# Mutating a minibinder against a bifunctional nuclease family protein

The target is a bifunctional nuclease family protein from the Terrabacteria group.

Target sequence: MVEMFVEAIGLDAITLNHIVILTDEIGEAFLPIVIGEAEATAIALIMEEIELPRPLTHDLLLSCIRELGGTLEKITITDLKDDTFYAQLTVRQAGQVIEIDSRPSDAIALALREDVPIYVAQKVLDKGSDKHPTIDDKEMADFRAFLDKITPEDFRKRSD

Starting binder sequence: RRRRRRFPVVFRIEYVDRRRGRLREYEYTYYARRRPSYREAFEMAKDLAEVARRLFGVDDDDVYLFILFRIER

Predicted structure:
């Protein structure tokens, strides 16, 4: 088990799926996980420290856990099978530990709200993680020069 | 005449060549006239993704290209 942290959220530019990026404490590994739009929004709201006047589904879920006497202690991403990630919530209630099956996206959204650790099984990292290689300075400079020419007009039409 | 402040949307473009273990990373900041929602920022990210795909010629299954973003307060 390796403790990991939510680094960022965004999109896979090839598939156009929403993704969340997890990294280890020292930044040597990263794990991209495909998630849904609702879950991405829930994660983004916490990362940007935005509070809404009404609870989202993940807020309500935590309220239900708490009102039933439970405490979320951690979440764990336990397996990666056929490009599908599996996760568990670890909830303590009345001195007992309960493991609840969850999508990683939901588990991550809950973990961020409760400020509890996210663990990833080593077998998941072995299948799905890459190391952070050294950035080639020349290639980065060439790409940066190109992107510095991008203007607001290169984006989709927006209201001003 | 009222002056409105700008809202930075910070995009980070990450290109990962899995065969070589290479990460190329570039940051682009767009200054919006109003603070975009997540969905609006995601649509901007899709526009940027089209440019990035052409620049890198990403047709290979061993390559990840991610557009990560943060909407600043």
């Amino acid at each position: 088990m390796v403790e990991m942290f939510v680094e960022a959220i965004g999109l896979d530019a090839i598939t156009l799926n929403h993704i969340v990026i997890l990294t280890d404490e020292i930044g040597e590994a990263f794990l991209p996980i495909v998630i849904g739009e609702a879950e991405a929004t829930a994660i983004a709201l916490i990362m940007e420290e935005i509070e809404l006047p009404r609870p989202l589904t993940h807020d309500l879920l935590l309220s239900c856990i708490r009102e039933l006497g439970g405490t979320l202690e951690k979440i764990t991403i336990t397996d990666l099978k056929d490009d599908t990630f599996y996760a568990q919530l670890t909830v303590r209630q009345a001195g007992q530990v309960i493991e609840i099956d969850s999508r990683p996206s939901d588990a991550i959204a809950l973990a961020l709200r409760e400020d509890v650790p996210i663990y990833v099984a080593q077998k998941v990292l072995d299948k799905g993680s890459d190391k952070h290689p050294t950035i080639d300075d020349k290639e980065m400079a060439d790409f940066r020069a190109f992107l510095d020419k991008i203007t607001p007009e290169d984006f989709r039409k927006r209201s001003d | 005449r009222r002056r409105r402040r700008r809202f930075p949307v910070v995009f980070r473009i990450e290109y990962v060549d899995r065969r070589r273990g290479r990460l190329r990373e570039y940051e682009y900041t767009y200054y919006a006239r109003r603070r975009p929602s997540y969905r609006e920022a995601f649509e901007m990210a899709k526009d940027l993704a089209e440019v990035a795909r052409r620049l890198f010629g990403v047709d290979d299954d061993d390559v990840y290209l991610f557009i990560l973003f943060r909407i600043e307060r």

All structures and binding effects described here are computed predictions, not laboratory measurements.

## The binder's strands and loops

Step 1. How would you describe the impact of Leu65→Ile on binding?

Prediction: Negative, most likely. Leu65, in the binder's third strand, rests against target Ala13 and shares a backbone hydrogen bond with it. Isoleucine holds no lasting contact, and the binder docks differently. Branching next to the backbone may disturb this pairing.

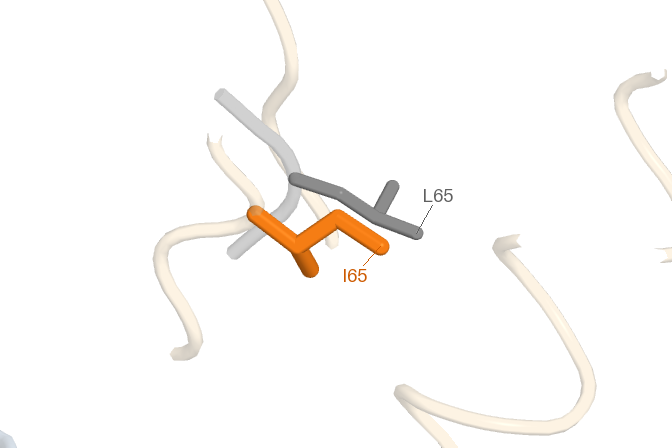
Leu65→Ile, with the old binder overlaid on the new pose: old side chain gray, new orange, and no target residue (otherwise blue) near enough to draw. In every panel, a dashed line is a polar contact in that particular model; a bond that most other predictions lack is treated as absent in the text.

Step 2. So if I introduce Tyr30→Phe, does binding go down?

Prediction: Yes, it is expected to drop. Either ring on the second strand meets target Pro152 and Phe155. Without the hydroxyl, contacts shift elsewhere, and binder Arg22 loses its salt bridge to target Glu139, but nothing local explains the decline.

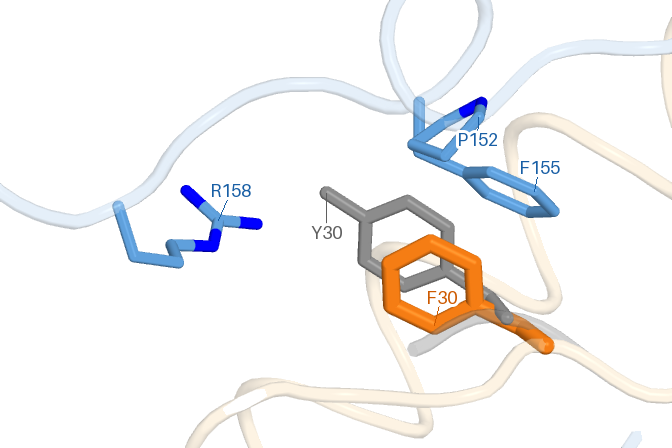
Tyr30→Phe with target Pro152, Phe155 and Arg158.

Step 3. Does Val58→Ala cost us anything in binding to the target?

Prediction: Yes, some binding is lost in the model. Both residues touch target Ile14 from a binder loop, but the smaller alanine probably covers that hydrophobic side chain less well.

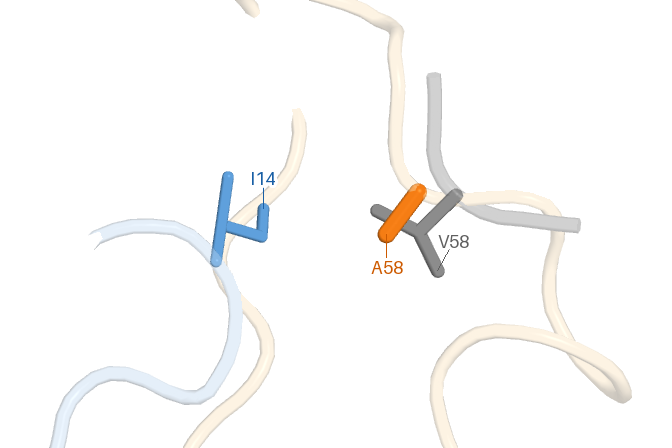
Val58→Ala with target Ile14.

Step 4. How would you describe the impact of Arg33→Lys?

Prediction: Probably negative. Binder Arg33 reaches from a loop to target Asp160. Lysine keeps the charge but loses the contact, suggesting that arginine's length or broad tip matters. Binder Arg22 and Tyr26 also lose contacts.

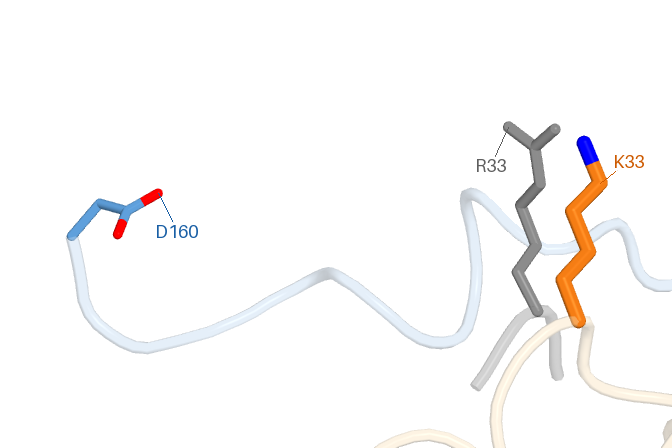
Arg33→Lys with target Asp160.

## The helix and third strand

Step 5. If I introduce Leu55→Glu, does binding go down?

Prediction: No, computed binding goes up. Leu55 on the binder helix lies against target Phe143 and Phe146, while glutamate retains only Phe146. These contacts do not explain the gain, though a negative charge may suit nearby target Lys149. This design becomes the parent sequence, on which further mutations are made.

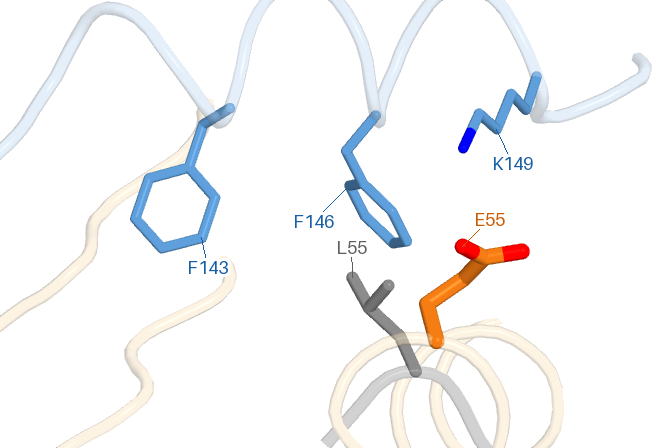
Leu55→Glu with target Phe143, Phe146 and Lys149.

Step 6. Does Leu65→Met cost us any binding?

Prediction: Yes, modelled binding weakens. Methionine preserves the backbone hydrogen bond and packing with target Ala13, but loses the contact with target Ile14 that leucine makes in the parent sequence. Together with step 1, this suggests that leucine's shape matters beyond its hydrophobicity.

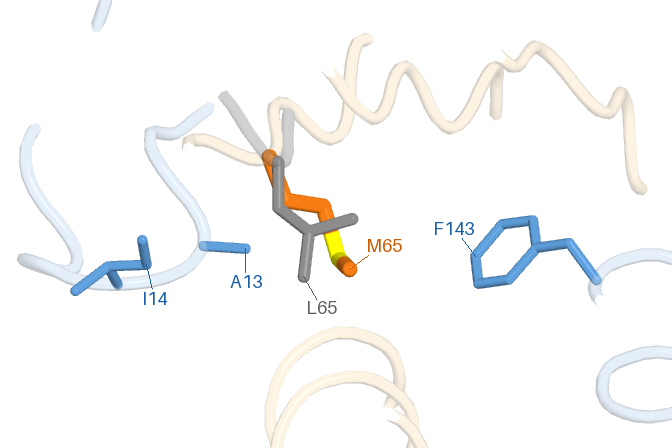
Leu65→Met with target Ala13, Ile14 and Phe143.

Step 7. What is the impact of Tyr38→Leu on binding?

Prediction: Negative, most likely. This helix tyrosine hydrogen-bonds to target His18 and nestles against target Ala40, Thr41 and Ala44. Leucine instead meets target Ala44, Leu45 and Ile50. The new hydrophobic contacts apparently cannot replace the broad ring and its hydrogen bond.

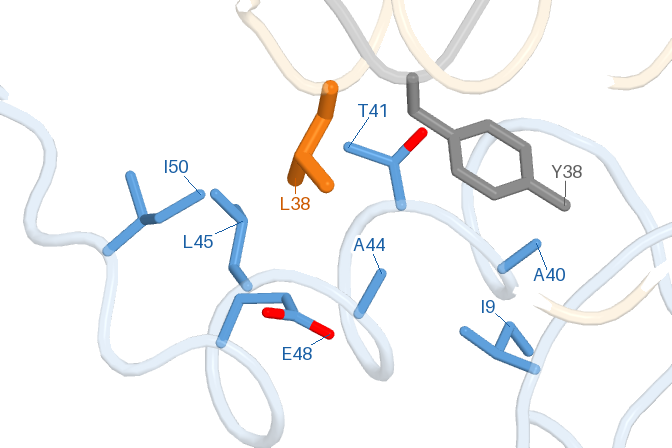
Tyr38→Leu with target Ala40, Thr41, Ala44, Leu45 and Ile50.

Step 8. So if I introduce Ala49→Tyr, does binding go down?

Prediction: Yes, it is predicted to drop sharply. Ala49 on the helix sits against target Ala13. With tyrosine, that contact disappears and the binder takes a different pose, probably because the ring cannot fit where a methyl group does.

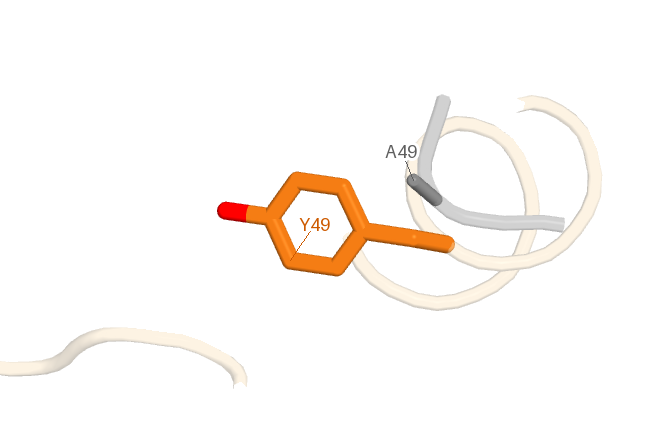
Ala49→Tyr, with the old binder overlaid on the new pose and no target residue near enough to draw.

## Across the binder's sheet

Step 9. Does Glu25→Gln cost us anything in binding?

Prediction: No, it gains binding in the model. On the second strand, glutamate only grazes target Lys138 and Met140, and glutamine only grazes target Ile135 and Met140. Such faint contacts explain little, although removing a charge may help near the acidic target residues Asp136 and Glu139. Gln25 joins the parent sequence.

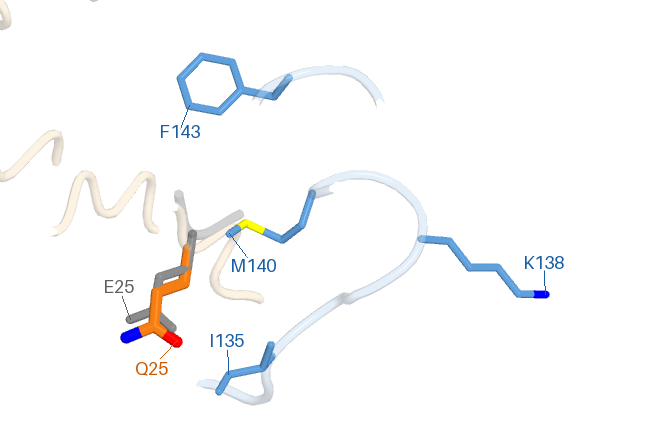
Glu25→Gln with target Ile135, Lys138, Met140 and Phe143.

Step 10. How would you describe the impact of Glu14→Val + Tyr64→Arg + Ile71→Val?

Prediction: Positive, most likely. On the first strand, Glu14 has no stable partner, whereas valine meets the hydrophobic target residues Phe30 and Pro133. On the third, Arg64 gives up tyrosine's packing with target Phe30 and Pro32 and its hydrogen bond to target Asp130, leaving only glancing contacts. Either residue at binder position 71 just brushes target Glu48. Valine's new packing is chemically favorable, but no mutation is tested alone, so none can take the credit. All three enter the parent sequence.

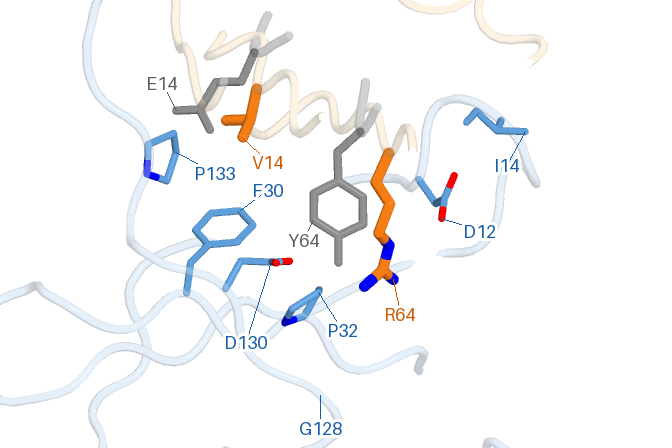
Tyr64→Arg + Glu14→Val with target Phe30, Pro32, Asp130 and Pro133.

Step 11. If I introduce Tyr28→Leu + Ala41→Met + Phe66→Tyr, does binding go down?

Prediction: No, it is expected to hold steady. Binder Leu28 still touches target Leu147, and binder Tyr66 keeps phenylalanine's contacts with target Asp12, Ile19, Phe30 and Pro32. On the helix, Met41 skims target Glu48, where alanine has no steady partner. Little changes at the interface, and the parent sequence stays.

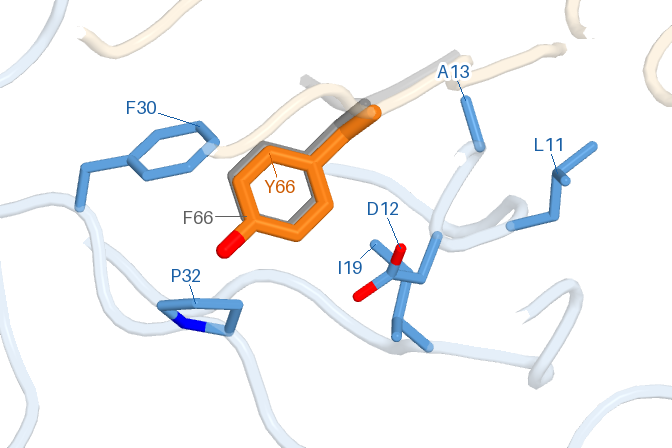
Phe66→Tyr with target Asp12, Ile19, Phe30 and Pro32.

## Where the helix meets the target's Leu11 loop

Step 12. Does Ala45→Val cost us any binding?

Prediction: Yes, the computed loss is large. Both residues touch target Leu11, but with valine present, binder Ile67 loses its own packing against that leucine. The extra bulk may wedge a tight junction apart, and valine also suits helices less well than alanine.

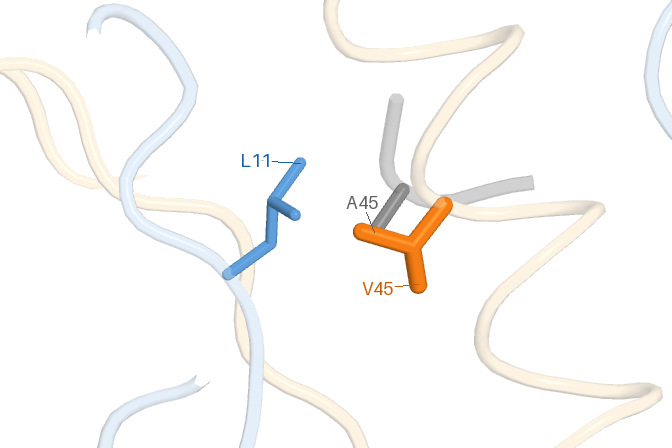
Ala45→Val with target Leu11.

Step 13. How would you describe the impact of Ala49→Met?

Prediction: Probably negative. Methionine keeps alanine's contact with target Ala13 and also reaches target Leu11 and Leu16, so more contact is not necessarily better. As in step 8, crowding is plausible, with a flexible chain perhaps easier to accommodate than a ring.

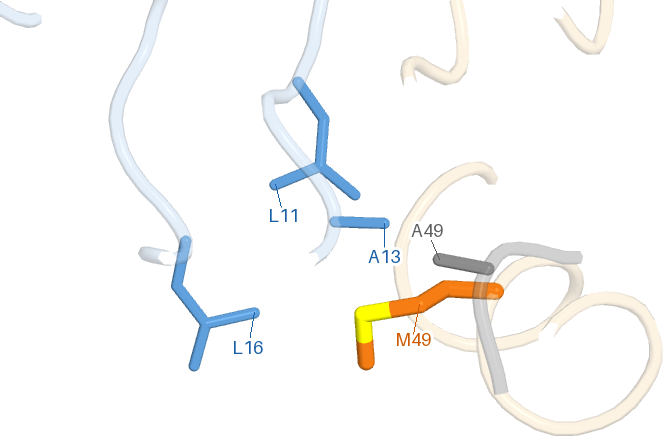
Ala49→Met with target Leu11, Ala13 and Leu16.

## Facing the target's C-terminal region

Step 14. So if I introduce Arg34→Asp, does binding go down?

Prediction: No, modelled binding holds steady. Arg34, in a binder loop, hydrogen-bonds to the backbone of target Ser159, while aspartate makes no persistent contact. That bond near the chain end seems to contribute little. The parent sequence keeps arginine.

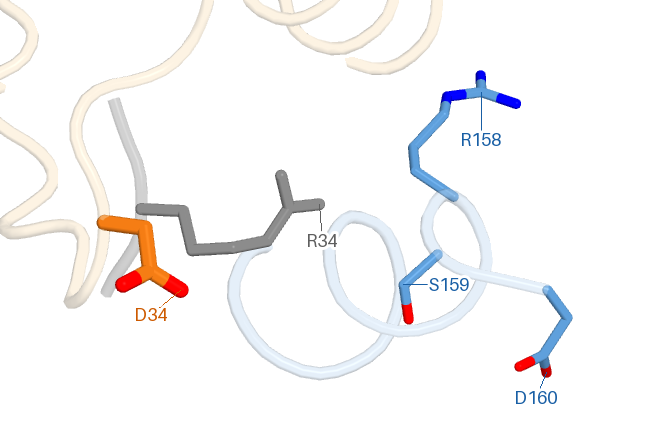
Arg34→Asp with target Arg158, Ser159 and Asp160.

Step 15. Does Arg24→Tyr cost us anything?

Prediction: No cost is expected; binding holds. Binder Arg24 forms salt bridges with target Asp136 and Glu139. Tyrosine lies against both and hydrogen-bonds to Glu139, apparently an even trade. It is not carried forward.

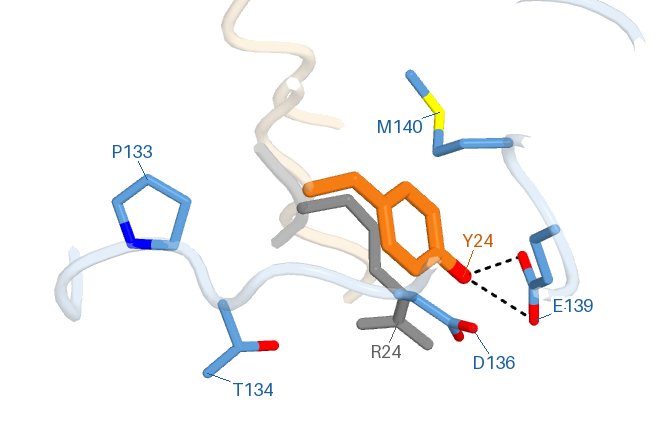
Arg24→Tyr with target Asp136, Glu139 and Met140.

Step 16. What is the impact of Tyr26→Ala + Tyr28→Leu + Phe66→Tyr on binding?

Prediction: Negligible, most likely. Binder position 26 exchanges target Met140 for Phe143 and Leu147, position 28 exchanges target Leu147 for Ile150 and Phe155, and position 66 keeps its partners. The target's hydrophobic surface seems able to settle against smaller side chains. The parent sequence is unchanged.

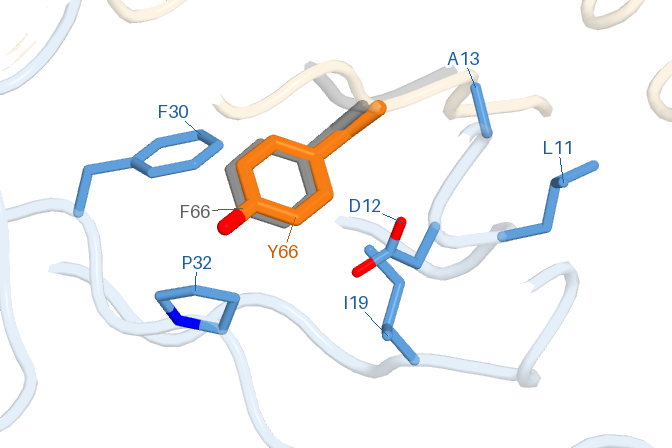
Phe66→Tyr with target Asp12, Ile19, Phe30 and Pro32.

## The whole interface

The best design carries Glu14→Val + Glu25→Gln + Leu55→Glu + Tyr64→Arg + Ile71→Val. It is predicted to bind far better than the starting binder, and its interface is modelled with confidence.

Final binder sequence: RRRRRRFPVVFRIVYVDRRRGRLRQYEYTYYARRRPSYREAFEMAKDLAEVARREFGVDDDDVRLFILFRVER

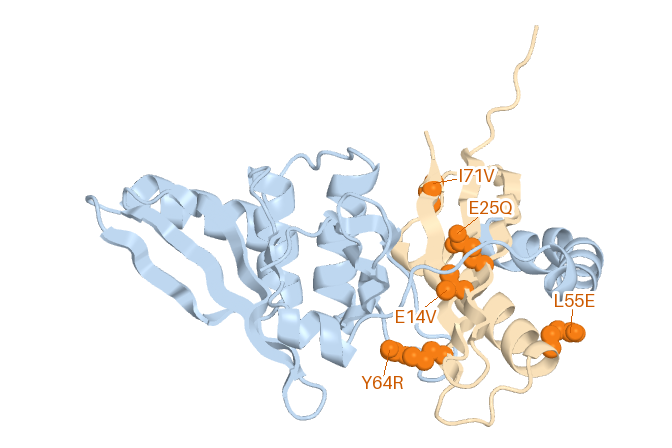
The final complex, with the target pale blue, the binder pale orange and side chains that differ from the start as orange spheres.

The predictions favor a binder whose third strand pairs, through the backbones of Leu65, Ile67 and Phe69, with target Ala13, Leu11 and Ile9, while an aromatic ring at position 66 covers target Ile19, Phe30 and Pro32. Around this core, they favor small alanines at binder positions 45 and 49, tyrosine at 38 facing target His18, and valine at 58 against target Ile14. Binder Tyr30 and Arg33 also fare better than their close analogues.

Predicted gains come from glutamate at binder position 55, neutral glutamine at 25, and Val14, Arg64 and Val71 as a group. Positions 24, 26, 28, 34 and 41 tolerate the replacements tried. The predictions argue against reshaping binder Leu65, shrinking Val58 or removing the Tyr38 ring, and most strongly against adding bulk where the helix meets target Leu11 and Ala13.